Mutations at the interface between a nanobody and a YecH family protein

The target is a YecH family protein from Photobacterium sanguinicancri, with the sequence: MTESVHAHNVLNMLLEDGADFTLASLRQAVVTQFGDDVRFYTCSQQGLTFDALLAFLLDRRKVIQDGDKITANRDRMCSH

The starting binder is a nanobody, numbered sequentially along its chain: EVQLVESGGGLVQAGGSLRLSCVASGIGASLDLMAWYRQPPGNERDWVATIGSFVILYADSVKGRFTVSRDNAKNTLYLQMNSLEPEDTATYYCWDFDRNIWGQGTLVTVSS

Here is the predicted structure of the unmutated complex.
Amino acid sequence: MTESVHAHNVLNMLLEDGADFTLASLRQAVVTQFGDDVRFYTCSQQGLTFDALLAFLLDRRKVIQDGDKITANRDRMCSH
Amino acid sequence: EVQLVESGGGLVQAGGSLRLSCVASGIGASLDLMAWYRQPPGNERDWVATIGSFVILYADSVKGRFTVSRDNAKNTLYLQMNSLEPEDTATYYCWDFDRNIWGQGTLVTVSS
């Protein structure tokens, strides 16, 4: 069974009120919700592992790492 | 037409160190979001480390022992591997996220 999940699902987890994630706890939450073999897609890429997706989100500043904490960058969430 | 070529692999005893290189070449070659993966004998390819403009990440199994870095002037990605263990034995690959291309791999063998 192939679980191809849109990347925005991970962003939505980070945007929930009271979200308080580290890299480790976010990874665990993703595994719990989507399975340890989940793959993600974006508009331009398919078949991404969680690690590849997270690197992309951090590198594009859609997600911010501050010490151990991982948060969504609300200033970069809206696109027209 | 961009190509990635890994080098620096070899045989090393446990506790030893190696530095791998990945050179991007060809017209328009540059480094942006890059990663190291490894494929142990008889197993699937596992993520090792990632480096980009705003990110550096490591797999838990290598954190504190491996360091990823790059020299953009030389279009070269590095993986410094310290305190090597037999379970680090694998073919190591570099990967360019945006171009979705892989190098051909460099073999690292760690003997006990």

All structures and outcomes described here are computational predictions, and none has been confirmed by experiment.

The first variant, D98I in CDR3, has lower predicted affinity than the starting design, which remains the incumbent, or best design so far. Binder Asp98 forms a salt bridge with target Arg60, and isoleucine has no charge with which to replace it. That loss may matter in this setting, but the variant cannot be placed reliably on the target.

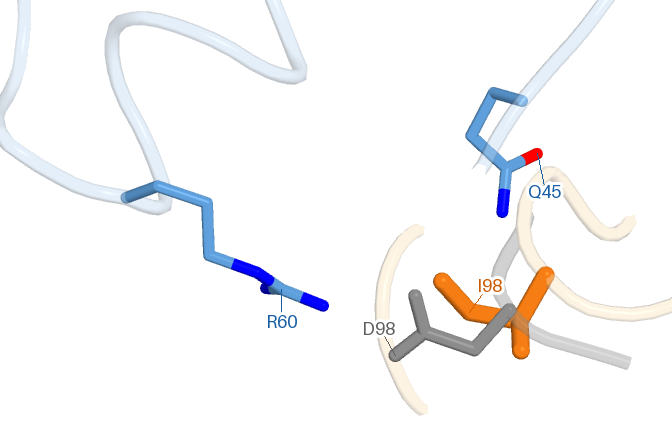
D98I is shown with target Gln45 and Arg60, with the old side chain in gray, the new one in orange and target residues in blue. Here and below, any dashes link polar atoms that lie close in one sampled model; the discussion ignores those that don't recur across predictions.

The pair G52F/F97I comes out behind the incumbent in the prediction. Binder Gly52 in CDR2 only grazes target Asp59, whereas Phe97 in CDR3 rests against target Gln45, Leu48 and Phe56 and hydrogen bonds to Gln45 through its backbone. The variant's binding mode is uncertain, and either the added ring or the removed one could be responsible.

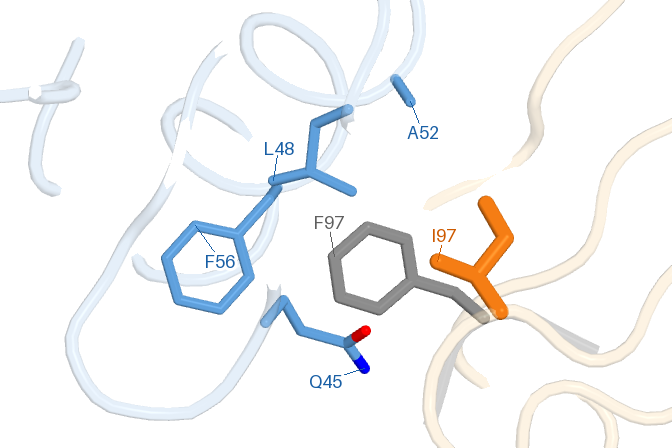
F97I is shown with target Gln45, Leu48, Ala52 and Phe56, with the variant overlaid on the earlier design's pose.

With T50I in CDR2, predicted affinity is essentially unchanged, and the mutation is set aside. Binder Thr50 lies against target Ala55, and isoleucine extends this contact to Ala52 on the same helix. Binder Phe97 meanwhile loses its packing against target Gln45 and Leu48, so gain and loss may cancel.

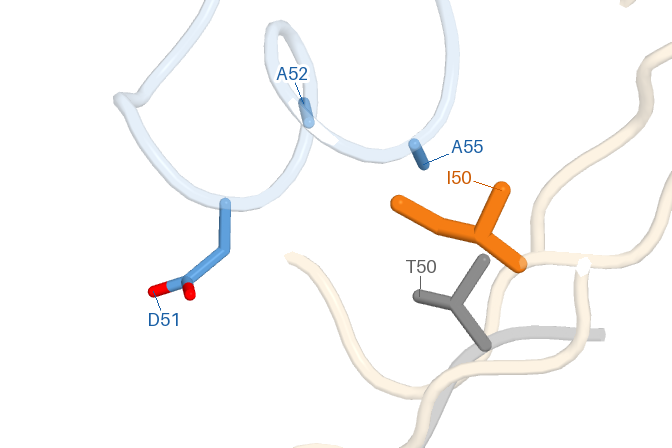
T50I appears beside target Asp51, Ala52 and Ala55.

F97N lowers predicted affinity. A short polar amide replaces the ring that meets target Gln45, Leu48 and Phe56. No dependable arrangement emerges for the complex, but asparagine plausibly gives up the ring's packing without reaching far enough to make useful hydrogen bonds.

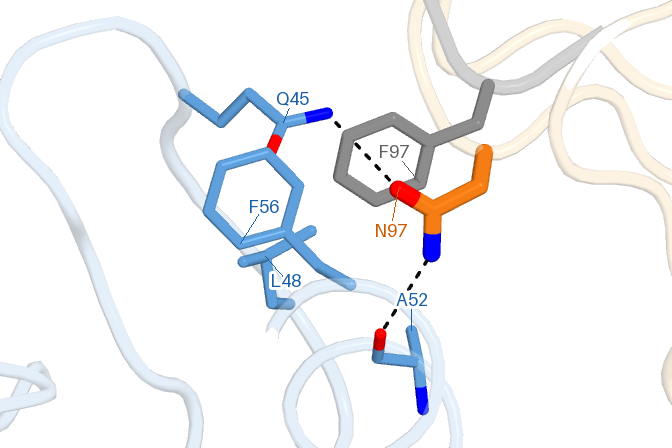
F97N is drawn among target Gln45, Leu48, Ala52 and Phe56.

Predicted affinity is also lower for L57R in CDR2. Binder Leu57 makes a nonpolar contact with target Ala55, whose methyl group offers nothing to a charged side chain. Arginine may therefore be a poor match, although the model does not establish where it would lie.

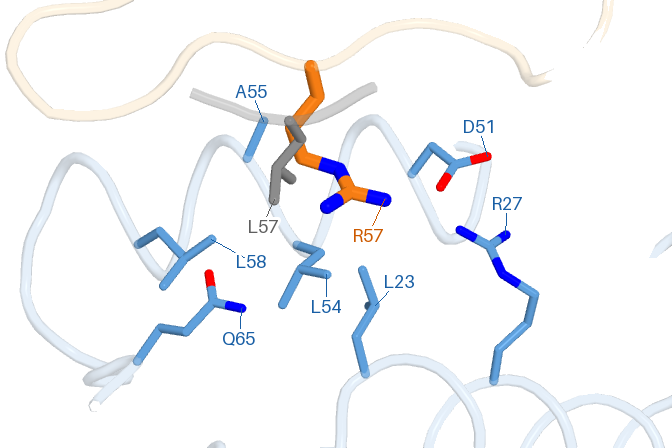
L57R is shown with nearby target residues, including Arg27, Asp51, Ala55 and Leu58.

The CDR2 variant F54G falls behind in the prediction. Binder Phe54 leans on target Asp59 and also engages it through a backbone hydrogen bond. Glycine could in principle keep that bond, but it removes the ring and probably loosens the loop. The modelled complex is too uncertain to confirm either effect on the interface.

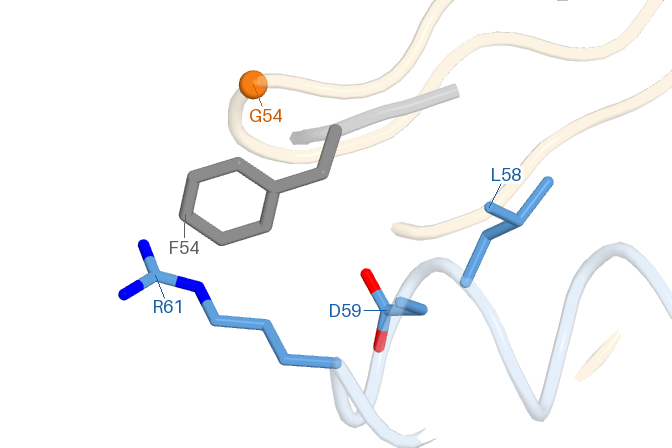
F54G appears next to target Leu58, Asp59 and Arg61.

At the neighbouring position, V55W gives lower predicted affinity. Binder Val55 makes a compact hydrophobic contact with target Leu58. Tryptophan is also hydrophobic but much larger, so crowding is a reasonable guess in the absence of a trustworthy structure.

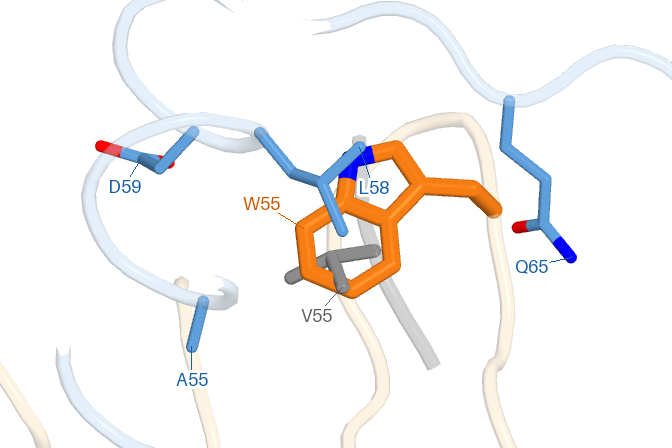
V55W is drawn with target Ala55, Leu58, Asp59 and Gln65.

F54W/W95V comes out behind in the prediction. It enlarges the binder ring that contacts target Asp59 and shrinks Trp95 in CDR3, which makes only marginal contact with target Ala52. The new contacts cannot be assigned, and neither mutation is tested alone, so the cause remains open.

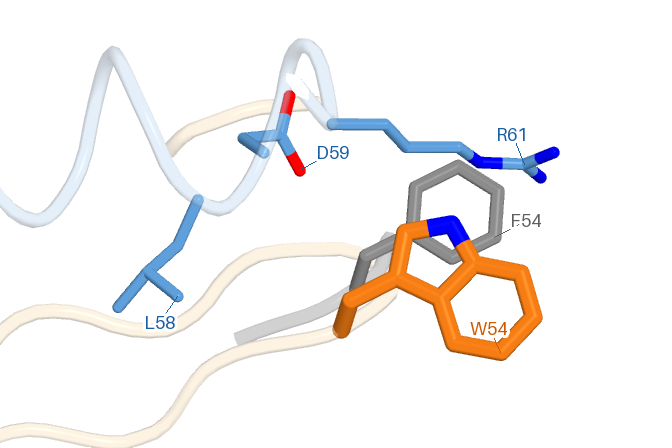
F54W is shown beside target Leu58, Asp59 and Arg61.

For G52E, predicted affinity is far lower than that of the starting design, still the incumbent. Binder Gly52 sits just within reach of target Asp59, so glutamate would add both bulk and negative charge near a carboxylate. Crowding, repulsion or lost backbone freedom could each contribute, and the variant finds no well-defined position that would distinguish them.

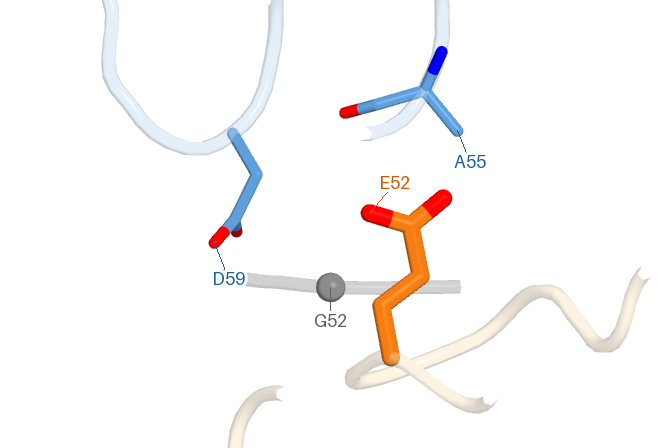
G52E appears with target Ala55 and Asp59.

T50I/F97Q comes out ahead in the prediction and becomes the incumbent. Binder Ile50 keeps the contact with target Ala55 and adds Asp51. Gln97 gives up the ring's packing against target Gln45, Leu48 and Phe56, and instead hydrogen bonds to Gln45 and to the backbone of Ala52, against which it also rests. Elsewhere, binder Trp47 gains a hydrogen bond to target Asp51, binder Asp98 gains one to target Gln45, and binder Asp32 is no longer close to the like charge of target Asp59.

Since T50I alone is neutral, the gain appears to require Gln97, although glutamine is not tested without Ile50. Its side chain is one methylene longer than asparagine's, which may let it reach partners unavailable in F97N.

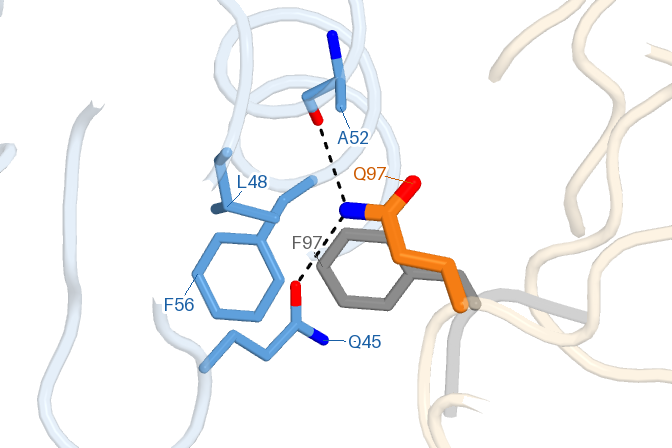
F97Q is drawn with target Gln45, Leu48, Ala52 and Phe56.

Against this new incumbent, L33N in CDR1 has far lower predicted affinity. Binder Leu33 spans target Ala55, Phe56 and Asp59 along the face of the helix. Asparagine is polar and would be costly to bury against the alanine and phenylalanine. This is a likely explanation, though the variant's own contacts are unresolved.

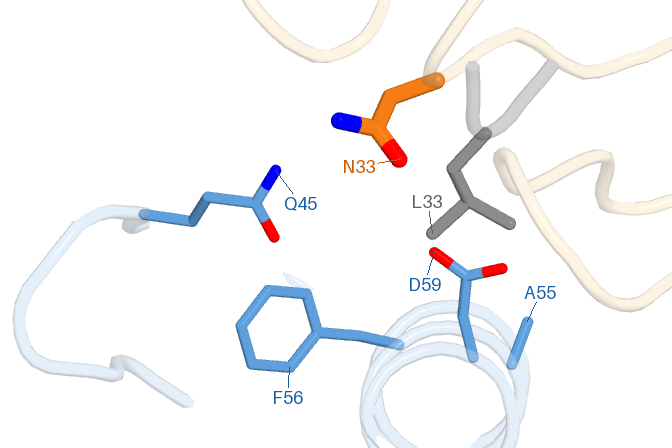
L33N is shown with target Gln45, Ala55, Phe56 and Asp59.

D98I, now made alongside Ile50 and Gln97, gives higher predicted affinity and is carried forward. Binder residue 98 trades its salt bridge with target Arg60 and its hydrogen bond to Gln45 for hydrophobic contact with Phe56. Binder Asp32 takes over the salt bridge to Arg60, at the price of again lying near target Asp59, and binder Gln97 adds contact with target Leu48.

The same mutation comes out behind in the starting design, so its value depends on context. One reading is that replacing Phe97 leaves target Phe56 available to a new nonpolar partner at position 98.

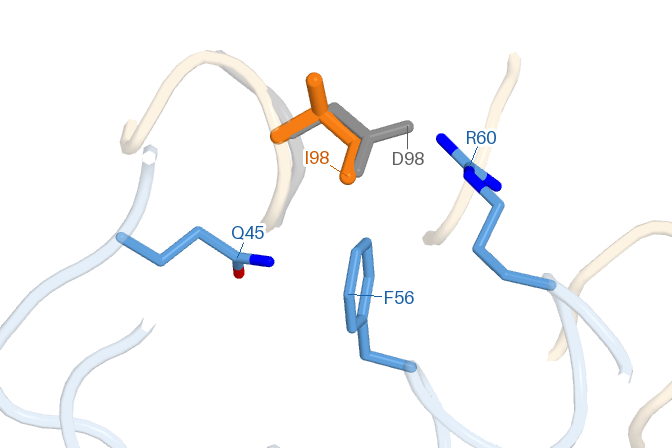
D98I appears with target Gln45, Phe56 and Arg60.

S53N/F54G comes out far behind the updated incumbent in the prediction. Binder Asn53 keeps the backbone hydrogen bond that serine makes to target Asp59. Gly54, however, loses both its backbone bond to Asp59 and the ring's contacts with target Asp59 and Arg61, while binder Val55 slips off target Ala55. These losses and the earlier F54G result point toward the glycine, without excluding a cost from Asn53.

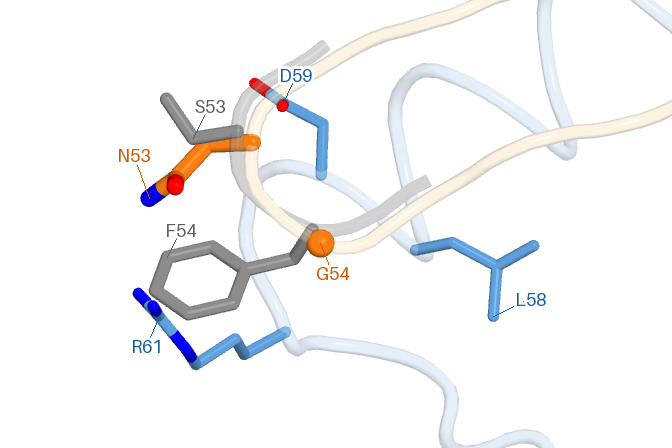
S53N/F54G is drawn beside target Leu58, Asp59 and Arg61.

Predicted affinity is far lower with L33I/Q97F. Binder Ile33 still meets target Phe56 and Asp59 but no longer Ala55. Phe97 lies against target Gln45, Leu48, Ala52 and Phe56 and bonds to Gln45 through its backbone, yet lacks glutamine's hydrogen bond to the Ala52 backbone. Binder Trp47 loses its hydrogen bond to target Asp51, and binder Ile50 gains contact with target Ala52 as Trp95 loses it. The broader aromatic packing apparently fails to cover these losses, though the shares of the two mutations cannot be separated.

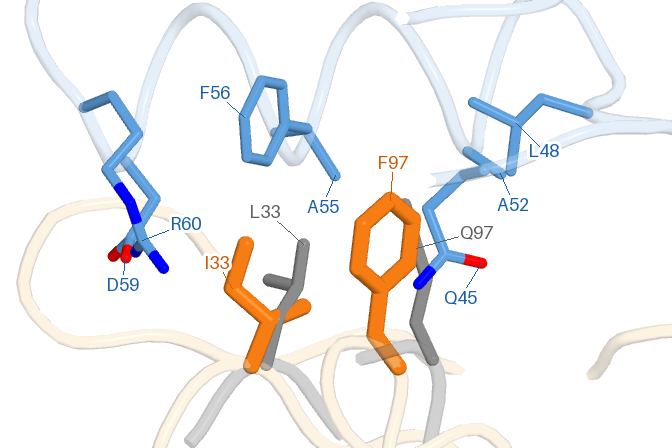
L33I/Q97F is shown with target residues including Gln45, Leu48, Ala52, Ala55, Phe56 and Asp59.

The variant L33V/L57I trails the incumbent in the prediction. Binder Val33 retains only target Asp59, losing Ala55 and Phe56, and Ile57 merely brushes target Asp51 and Ala55 where leucine sits against Ala55. Both replacements are hydrophobic but branch nearer the backbone, which suggests that leucine's shape and reach matter at one or both positions.

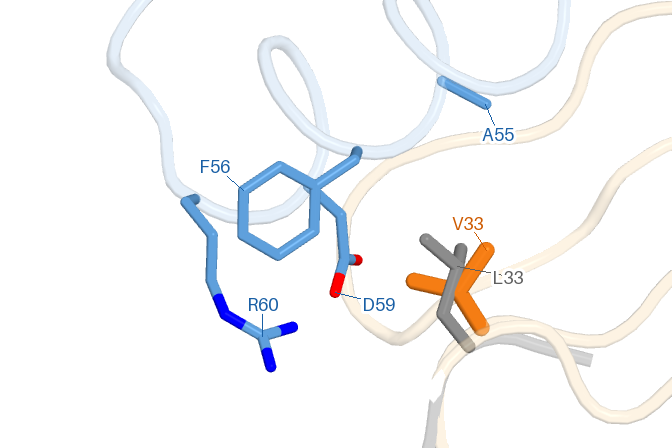
L33V appears with target Ala55, Phe56, Asp59 and Arg60.

G52R leaves predicted affinity far lower. Arginine might be expected to pair with target Asp59, which binder Gly52 lightly contacts, but no convincing complex results. Because side chains of either charge fare badly here, as does the variant containing phenylalanine, limited space or a need for glycine's backbone freedom is a likelier explanation than charge.

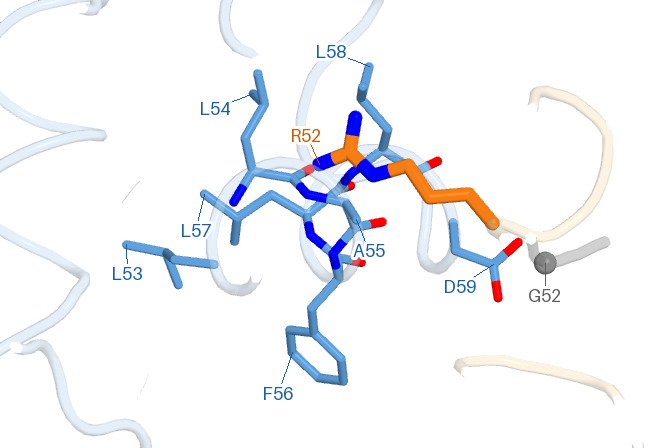
G52R is shown along target residues Leu53 to Asp59, with the variant overlaid on the earlier design's pose.

The best design overall carries T50I/F97Q/D98I and comes out far ahead of the start in the prediction, with an interface modelled at moderate confidence. Its sequence is: EVQLVESGGGLVQAGGSLRLSCVASGIGASLDLMAWYRQPPGNERDWVAIIGSFVILYADSVKGRFTVSRDNAKNTLYLQMNSLEPEDTATYYCWDQIRNIWGQGTLVTVSS

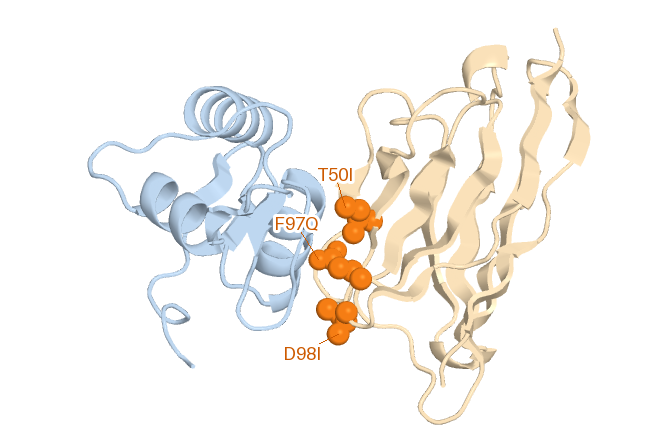
The final complex is shown with the target in pale blue, the binder in pale orange and the side chains that differ from the start as orange spheres.

Taken together, the predictions favor a binder that covers the target helix from Asp51 to Arg60 with well-fitted nonpolar side chains. Binder Leu33 spans target Ala55, Phe56 and Asp59, while binder Ile50, Val55 and Leu57 gather around Ala55. Binder Trp47 and Trp95 meet target Asp51 and Ala52, respectively. Toward the other end of the helix, the backbone of binder residues 53 and 54 hydrogen bonds to target Asp59, with phenylalanine preferred at 54. In CDR3, the favored combination is glutamine at 97, bonding to target Gln45 and the Ala52 backbone, and isoleucine at 98 against target Phe56, with Asp32 of CDR1 pairing with target Arg60.

The predictions disfavor replacing binder Gly52 with a large or charged residue, removing the ring at 54, or placing tryptophan at 55, arginine at 57 or asparagine at 33 or 97. Variants with isoleucine or valine at 33 also fall behind, though each carries a second mutation. Isoleucine at 98 is favored only once Ile50 and Gln97 are present, so these positions are best chosen together.